The target is a bacterial DUF190 domain-containing protein: MTRFIGEKILMRIFIGEGDRWGSSPLHEALLELLRREGCAGATVLRGVAGFGASSVCHTARLLDLSADLPMVVEVVDDQERLDALMPKIDDMMTGGMITLEKATVIRYTPAGKGAAATP

The starting design is an 85-residue minibinder: SRRDELIGVGEKVRERINKKFGREFDFILAFTENGASLIAVDYQYHAATIPPDGDMVTVTVHYKDEKDGEGKAVTRTRRIEDVIN

In silico complex, binder last:
């Protein structure tokens, strides 16, 4: 096991589950963009309730089968790479929010993948 | 120190992840003043179904299985509750 520790930027992209880019859900399209552009990894989190600028409350209650839940795409990388990605991400979004914050990161690389430096 | 504390927390999380998935994974823990996030590193596959179970989230862990058919990705889904707690 190889461990890296350092400082990076955590970017969170707040969108709706029903947001789309072409024929794909927006969160899937964002994941593919991040993968294609060389980010080390990303995670999609699904909110259980929330509201946006319209003040329409969305919830994952049992009776709400078509709820447009809040989604968060999280990615960690250097500020420089995230800044380069921002224009494309902005172009894909029809609304929502992006937050950036400093993070202390620890990356665990499985044994046998080598000791090469990571992001 | 703060750095040593985060390393200690990270080792506990790593042990739980490895136990739950039965293997070592390539992942990132990101600690901010507001909490921690787990980021899967292997992007061979994305998108997990997130069940509506209160405040819990599902972390999608993508890992390339080297023994399976020339490196085909293996997608596993685990709730963050199962990994961090």
């Amino acid at each position: 096991m190889t461990r890296f520790i350092g400082e990076k930027i955590l970017m969170r992209i707040f969108i709706g589950e029903g947001d789309r880019w072409g024929s794909s859900p927006l969160h899937e399209a964002l994941l593919e963009l991040l993968r294609r552009e060389g980010c080390a990894g990303a995670t999609v989190l699904r909110g259980v309730a929330g509201f946006g600028a319209s003040s329409v409350c969305h919830t994952a209650r049992l009776l709400d089968l078509s709820a447009d839940l809040p989604m968060v795409v999280e990615v960690v990388d250097d500020q420089e790479r995230l800044d380069a990605l921002m224009p494309k991400i902005d172009d894909m979004m029809t609304g929502g929010m992006i937050t950036l914050e400093k993070a202390t990161v620890i990356r665990y690389t499985p044994a046998g993948k080598g000791a090469a430096a990571t992001p | 120190s703060r750095r040593d504390e985060l390393i200690g927390v990270g080792e506990k999380v790593r042990e739980r992840i490895n136990k739950k998935f039965g293997r070592e994974f390539d992942f990132i823990l990101a600690f901010t003043e507001n909490g921690a996030s787990l980021i899967a590193v292997d992007y061979q596959y994305h998108a997990a179904t997130i069940p509506p179970d209160g405040d819990m989230v599902t972390v999608t862990v993508h890992y390339k299985d080297e023994k399976d058919g020339e490196g085909k990705a293996v997608t596993r889904t685990r709730r963050i509750e199962d990994v961090i707690n």

Every structure and binding outcome described here is computed rather than measured.

The site lies mostly on the target's β-strands. One stretch runs from Glu101 to Thr109 and another from Ala40 to Arg46. Target Leu10, Val76 and Val105 offer nonpolar surface, while Arg12, Glu74 and Glu101 carry charges. All mutations are in the binder, and each trial is compared with the parent, the best design so far.

## Trial 1

Phe31Val + Gln44Pro sends computed binding far up. The starting design has no reliable placement on the target, whereas this variant docks with the backbone of Val31 hydrogen-bonded to that of target Thr104. Pro44, in a loop, makes no consistent contact. Valine suits a strand and proline can stiffen a loop, so either could be responsible. The variant becomes the parent.

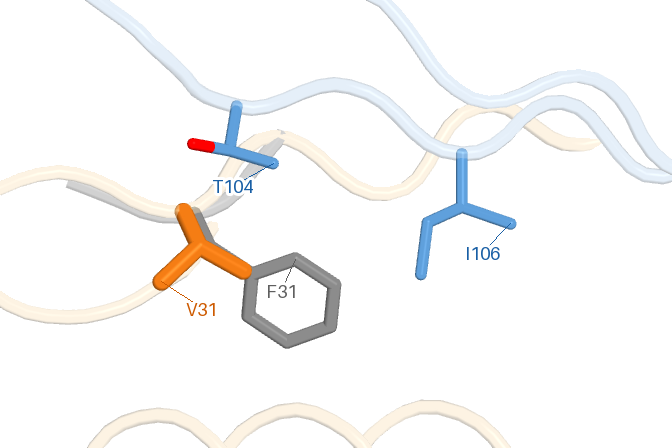
Phe31Val near target Thr104 and Ile106, with the old side chain gray, the new one orange and target residues blue. Throughout, dashed lines are the polar contacts of just the one model drawn; the text goes by what most predictions agree on, which may be fewer bonds.

## Trial 2

With Glu33Ser + Asn34Tyr + Ala40Asn, computed binding goes down sharply. The parent's loop residue Asn34 hydrogen-bonds to target Ser55 and Glu101, but tyrosine only grazes target Arg12 and Glu101. Ser33 adds a bond to Glu101, and binder position 40 stays marginal. A large ring may fit this polar spot poorly, though the three mutations cannot be separated. The parent stays.

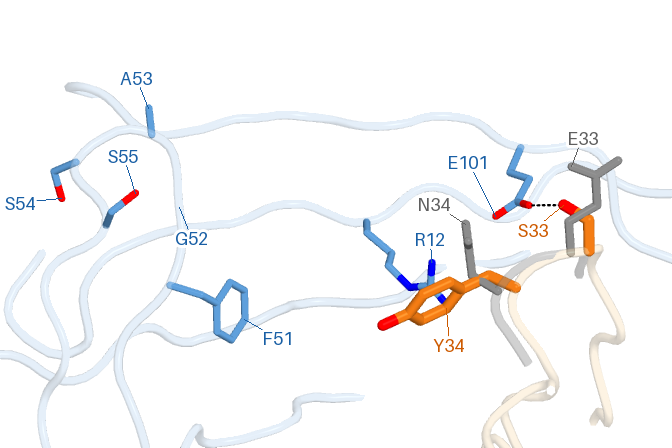
Asn34Tyr and Glu33Ser beside target Arg12, Ser55 and Glu101.

## Trial 3

Ala30Trp + Glu33Tyr brings a large drop in computed binding, and the binder no longer docks convincingly. In the parent, Ala30 lightly touches target Val76 and Ala103 through Val105, while Glu33 has no lasting contact. Tryptophan is plausibly too large for the space at position 30. Neither mutation is kept.

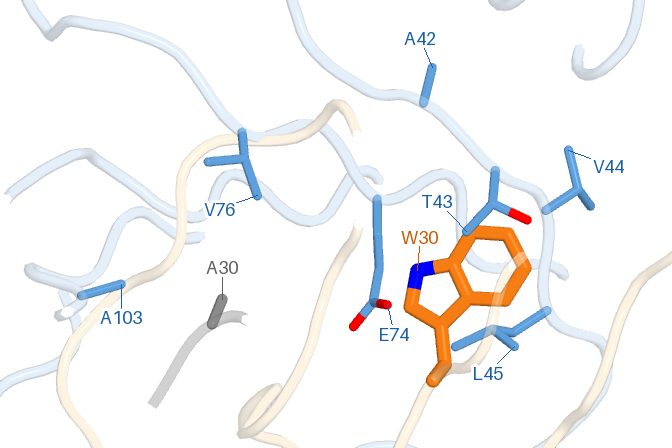
Ala30Trp laid onto the parent's pose, among target Thr43, Glu74, Val76 and Ala103.

## Trial 4

Val31Ile + Glu33Asp leaves computed binding about the same. Ile31 keeps the backbone bond to target Thr104, and Asp33, like the glutamate before it, finds no regular partner. Both swaps preserve side-chain character, β-branched at 31 and acidic at 33, which probably explains the tolerance. The parent is unchanged.

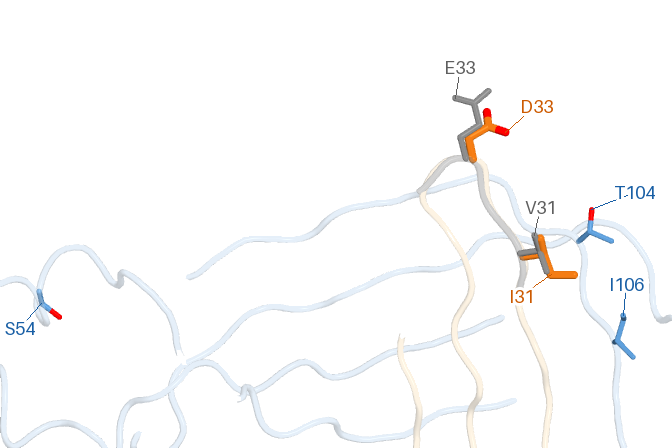
Val31Ile and Glu33Asp with target Ser54, Thr104 and Ile106.

## Trial 5

Leu29Trp + Thr32Asn + Asn34Arg takes computed binding far down. Trp29 keeps the backbone bond to target Ile106 but loses leucine's packing against it. Asn32 still bonds to target Glu101, yet gives up threonine's packing with target Leu10, Glu101 and Ala103. Arg34 forms a salt bridge with Glu101 while bringing its positive charge close to target Arg12. Lost packing and repulsion may both contribute, and the variant is dropped.

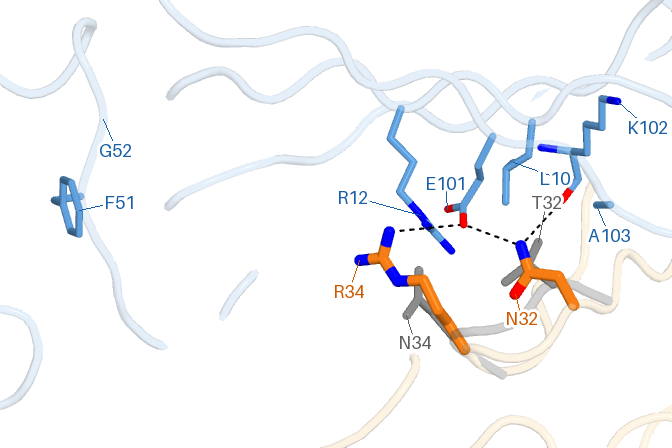
Thr32Asn and Asn34Arg near target Leu10, Arg12, Glu101 and Ala103.

## Trial 6

After Glu11Asp + Asn34Phe, computed binding falls steeply. Glu11, on the binder's first helix, lies against target Tyr108 and hydrogen-bonds to it, while the shorter aspartate hardly reaches. Phe34 rests against target Glu101, but its ring cannot replace asparagine's bonds to Glu101 and Ser55. Polar contacts disappear at two places, so the cost cannot be assigned to one. The parent stands.

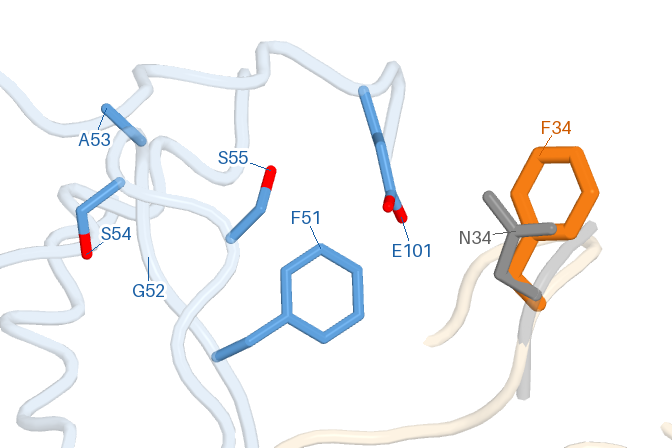
Asn34Phe beside target Glu101 and the loop from Phe51 to Ser55.

## Trial 7

Asp26Thr + Pro51Ile + Gly71Leu raises computed binding. In the loop before the binder's first strand, Thr26 gives up aspartate's salt bridge with target Arg107 and contact with Pro110, and lies against Arg107 instead. Ile51 has no consistent target contact, and Leu71 just brushes target Val44, Arg46 and Met71.

The contacts offer no clear explanation. Positions 51 and 71 sit in binder strands, where proline and glycine are generally unfavorable, so a steadier sheet is one possibility. All three mutations carry forward.

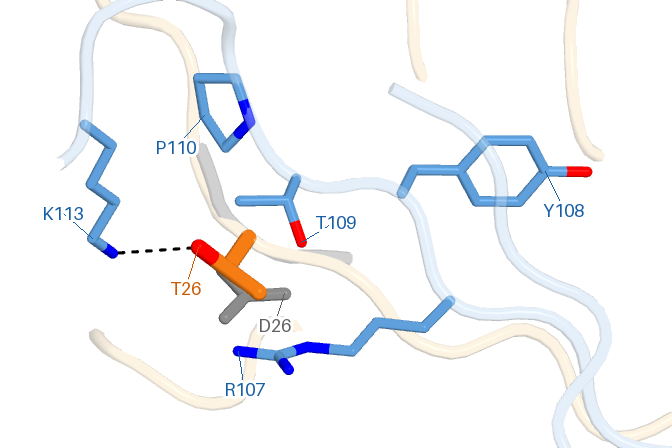
Asp26Thr near target Arg107 and Pro110.

## Trial 8

With Ile28Thr + Leu29Ile, computed binding goes down. Ile28, on the first strand, packs against target Val76 and Arg107. Threonine touches target Val105 and hydrogen-bonds to Arg107, but loses Val76. Ile29 keeps its backbone bond and gains contact with target Tyr108 as binder Phe27 loses its packing there. This suggests that position 28 prefers a larger, nonpolar side chain, although Ile29 may share the cost. Both are discarded.

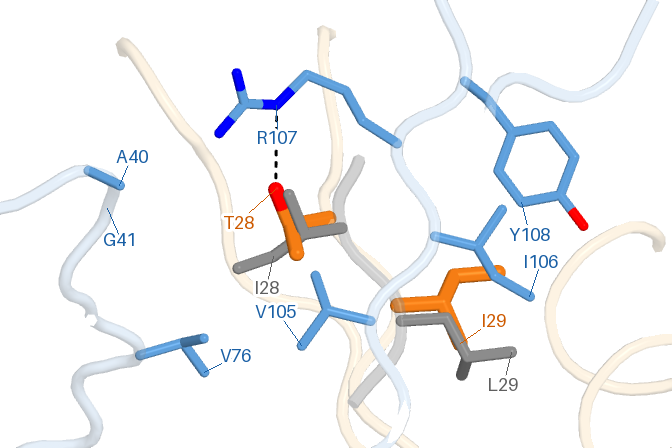
Ile28Thr and Leu29Ile with target Val76, Val105, Arg107 and Tyr108.

## Trial 9

Asp42Asn + Leu71Phe makes little difference to computed binding. Neutral Asn42 loses a loop salt bridge to target Lys113, while Phe71 settles against target Val44, Arg46 and Met71, which leucine only skims. The effects may cancel, or both may be small. The parent is retained.

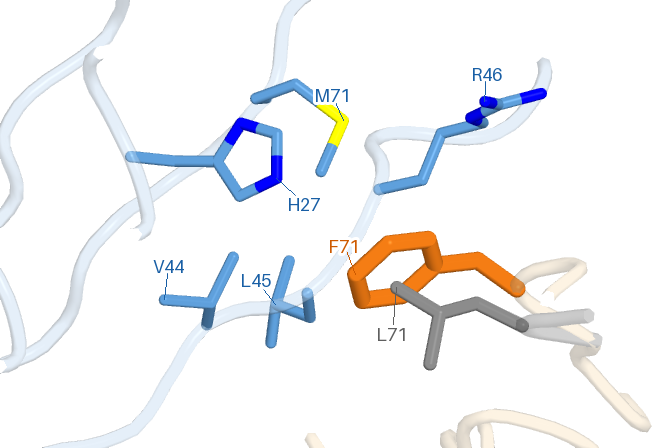
Leu71Phe beside target Val44, Arg46 and Met71.

## Trial 10

Under Glu11Asp + Ile28Leu, computed binding holds level. Asp11 again falls mostly short of target Tyr108. Leu28 keeps isoleucine's contacts with target Val76 and Arg107 and adds Ala40 and Val105, perhaps offsetting a loss at 11. The tolerance of Asp11 here hints that Phe34 is the costlier mutation in trial 6. Nothing carries forward.

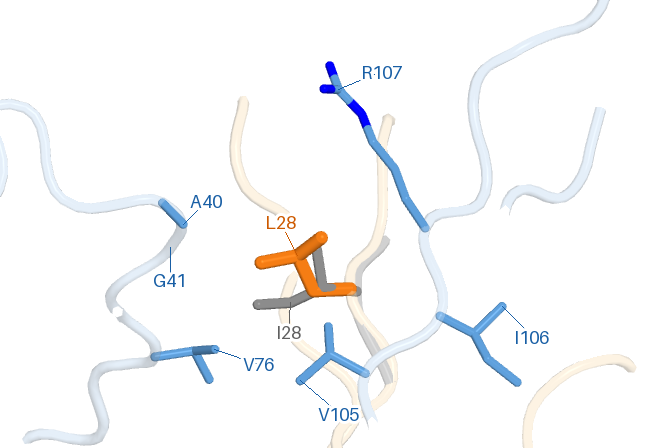
Ile28Leu among target Ala40, Val76, Val105 and Arg107.

## Trial 11

Phe27Trp + Val31Tyr gives much the same computed binding as the parent. Trp27 reproduces phenylalanine's backbone bond and packing with target Tyr108. Tyr31 retains the bond to target Thr104 and lays its ring over Thr104 and Ile106, while binder Thr32 loses target Leu10. The strand pairing appears to accommodate these rings without net benefit, and the parent stays.

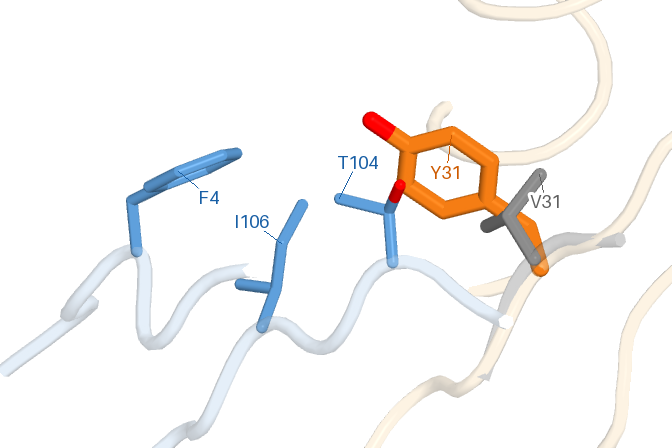
Val31Tyr with target Phe4, Thr104 and Ile106.

## Trial 12

Glu11Ile + Asp42Ser drives computed binding far down, leaving no dependable docked structure. In the parent, Glu11 rests on target Tyr108 and Asp42 pairs with target Lys113. Trials 9 and 10 each give up one of these contacts without a net penalty, so neither loss alone readily explains the collapse. A β-branched isoleucine might disturb the helix. The variant is set aside.

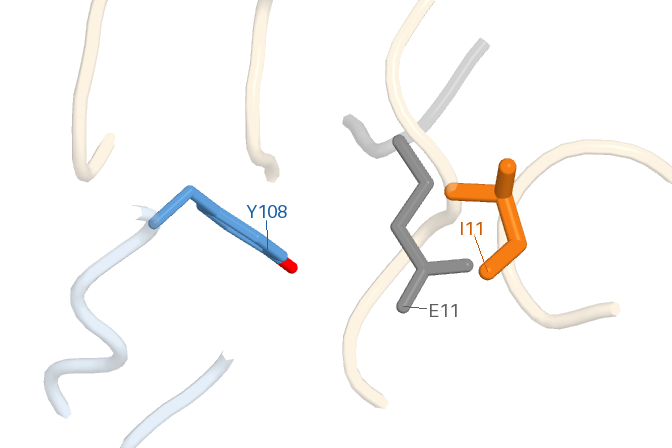
Glu11Ile laid onto the parent's pose beside target Tyr108.

## Trial 13

Asn34Glu + Val41Phe + Pro44Ala lowers computed binding. Glu34 loses asparagine's hydrogen bond to target Glu101 and puts one acid near another. Phe41 makes fuller contact than valine with target Ala40 and Gly41. Ala44 preserves what proline does in this parent, touching target Leu31 and making backbone bonds with Thr43 and Val44. Position 34 is thus the likeliest source of the decline, and the parent stands.

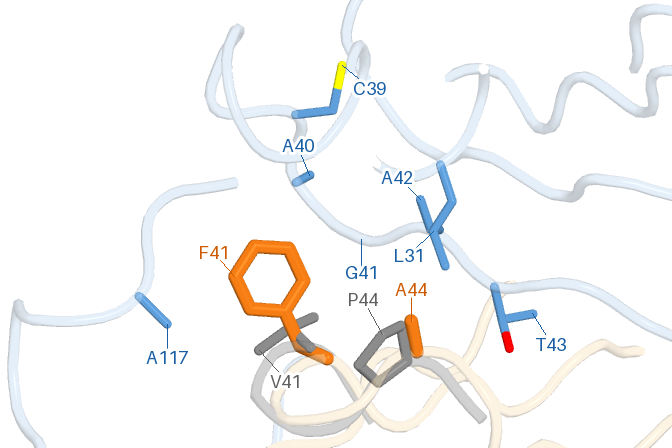
Pro44Ala and Val41Phe near target Leu31, Ala40, Gly41 and Thr43.

## Trial 14

With Ile28Leu + His46Leu, computed binding goes up. Leu28 again extends isoleucine's packing to target Ala40 and Val105, and binder Leu29 gains contact with target Tyr108. Leu46, like histidine, only grazes target Thr43, while binder Pro44 loses its contacts with target Leu31 and Thr43. Broader nonpolar packing at 28 is a reasonable explanation, but Leu28 brings no net gain in trial 10, so Leu46 may matter too. Both enter the parent.

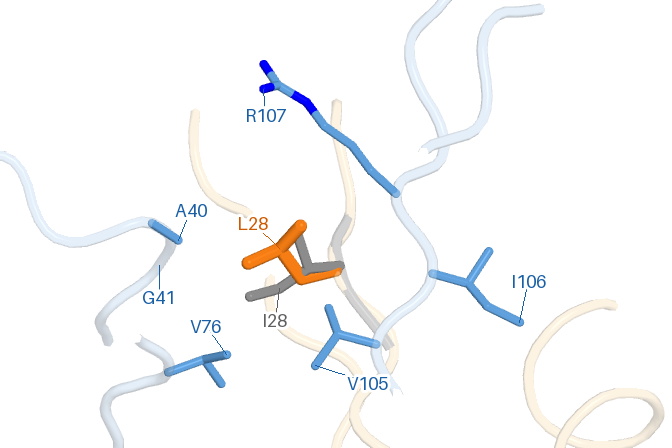
Ile28Leu with target Ala40, Gly41, Val76 and Val105 through Arg107.

## Trial 15

Arg14Val + Val31Trp moves computed binding down. On the helix, Arg14 spans target Met1 and Tyr108, whereas the short valine reaches only Tyr108. Trp31 keeps the backbone bond to target Thr104 and adds packing there. Elsewhere, binder Glu11 and Thr32 lose their hydrogen bonds to target Tyr108 and Glu101 respectively, which suggests that the interface shifts. Neither mutation is kept.

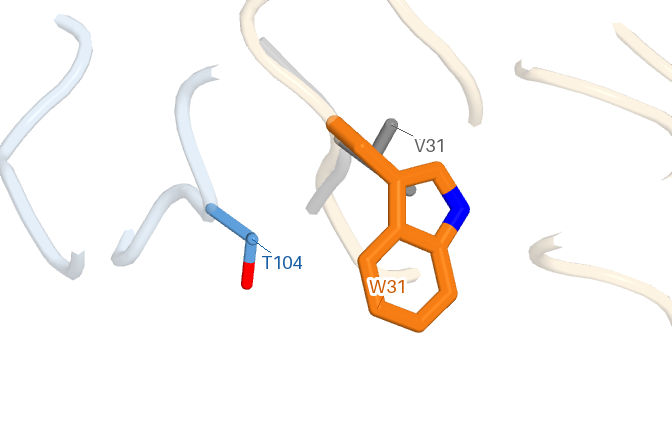
Val31Trp beside target Thr104.

## Trial 16

After Glu11Ser + Glu24Asp, computed binding is essentially unchanged. In this parent, Glu11 forms a salt bridge with target Arg3 as well as bonding and packing with Tyr108. Serine retains only a faint touch on Tyr108, so those interactions seem dispensable here. Asp24 maintains the loop's contact with target Pro110. The parent remains.

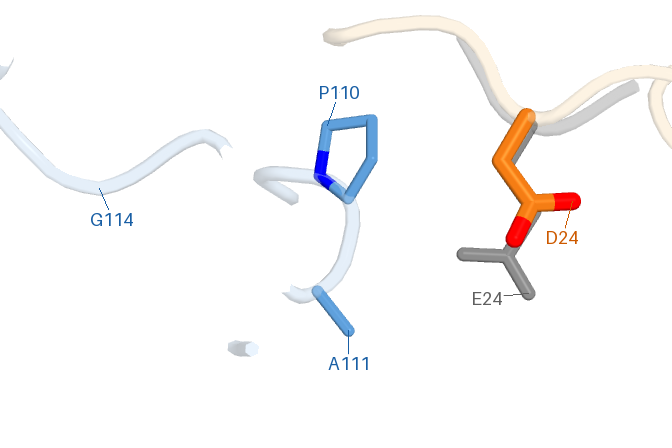
Glu24Asp near target Pro110, Ala111 and Gly114.

## Trial 17

Phe27Ile + Tyr45Val + Leu46Pro reduces computed binding. Ile27 keeps both the backbone bond and the packing with target Tyr108. Val45 loses tyrosine's packing against target Leu31 and Val44, along with the backbone bond to Thr43, and Pro46 slips out of contact. A smaller side chain followed by a rigid proline may pull this loop away from the target. The variant is dropped.

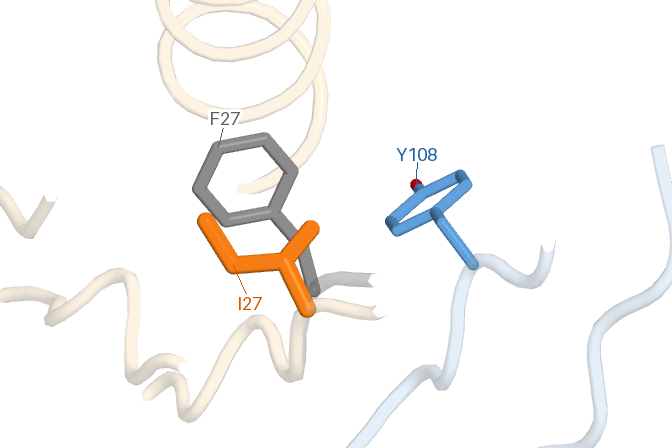
Phe27Ile beside target Tyr108.

## Trial 18

With Asn34Glu + Leu46Asp, computed binding goes down. Glu34 again forfeits the hydrogen bond to target Glu101, while Asp46 is as marginal to target Thr43 as leucine is. Binder Pro44 regains contacts with target Leu31, Thr43 and Val44 without rescuing the result. The repeated loss points toward position 34, though Asp46 is not cleared. The parent stays.

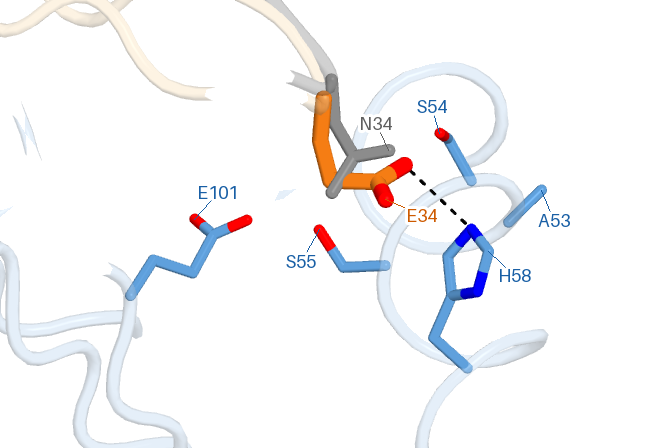
Asn34Glu with target Ser55, His58 and Glu101.

## Trial 19

Arg14Ile + Ala30Leu leaves computed binding about where it is. Ile14 keeps target Tyr108 but loses Met1. Leu30 packs against target Leu10, Val76 and Val105, where alanine makes only light contact, but binder Leu28 loses target Ala40 and Val76, and Phe27 its packing with target Tyr108. The two leucines may compete for one surface. Neither mutation carries forward.

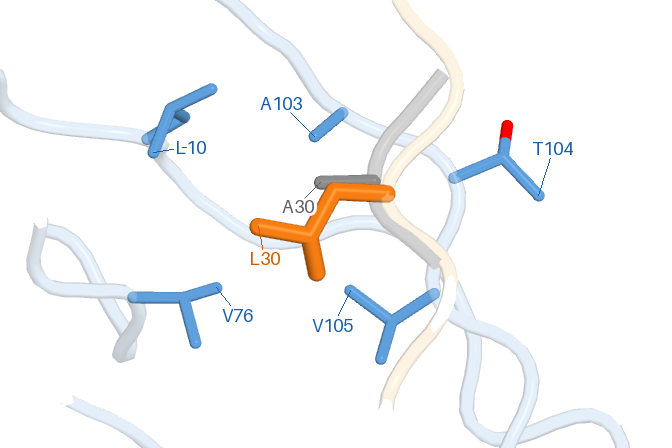
Ala30Leu among target Leu10, Val76, Ala103 and Val105.

## The final design

The best design overall is the variant from trial 14: SRRDELIGVGEKVRERINKKFGREFTFLLAVTENGASLIAVDYPYLAATIIPDGDMVTVTVHYKDEKDGELKAVTRTRRIEDVIN

It carries Asp26Thr + Ile28Leu + Phe31Val + Gln44Pro + His46Leu + Pro51Ile + Gly71Leu. Its computed binding is far above that of the start, and its interface is predicted with confidence.

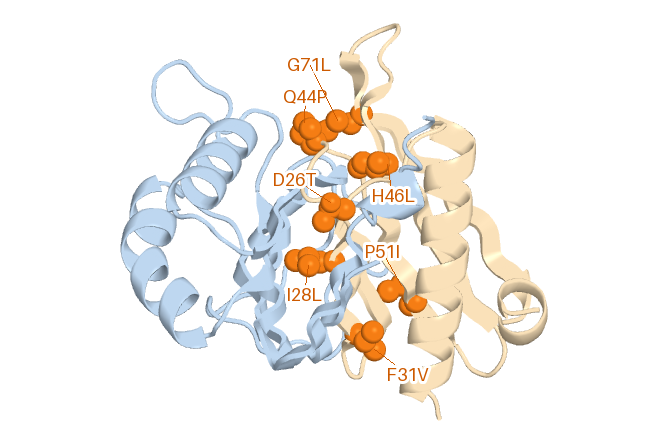
The final complex, with the target pale blue, the binder pale orange and side chains that differ from the start as orange spheres.

## What the target wants

The predictions favor a binder strand paired with the target's, with backbone bonds from binder positions 27, 29 and 31 to target Tyr108, Ile106 and Thr104. Since every trial combines mutations, the side-chain preferences are inferences.

Along that strand, they favor a medium-sized hydrophobe at 28, with leucine covering target Ala40, Val76, Val105 and Arg107. Position 30 accepts alanine or leucine, and 31 accepts valine, isoleucine or tyrosine. Around target Glu101, they favor compact, neutral hydrogen-bonding residues, namely binder Thr32 and Asn34, while binder Ser37 bonds to target Arg12 and Glu74. Binder Tyr45 supplies a large side chain against target Leu31 and Val44. The binder's helix covers target Tyr108, though position 11 can tolerate a shorter polar residue.

The predictions argue against replacing Asn34 with an aromatic or charged residue, since every such variant loses computed binding. They also disfavor variants with tryptophan at 29, 30 or 31, threonine at 28, isoleucine at 11 together with serine at 42, or valine and proline at 45 and 46.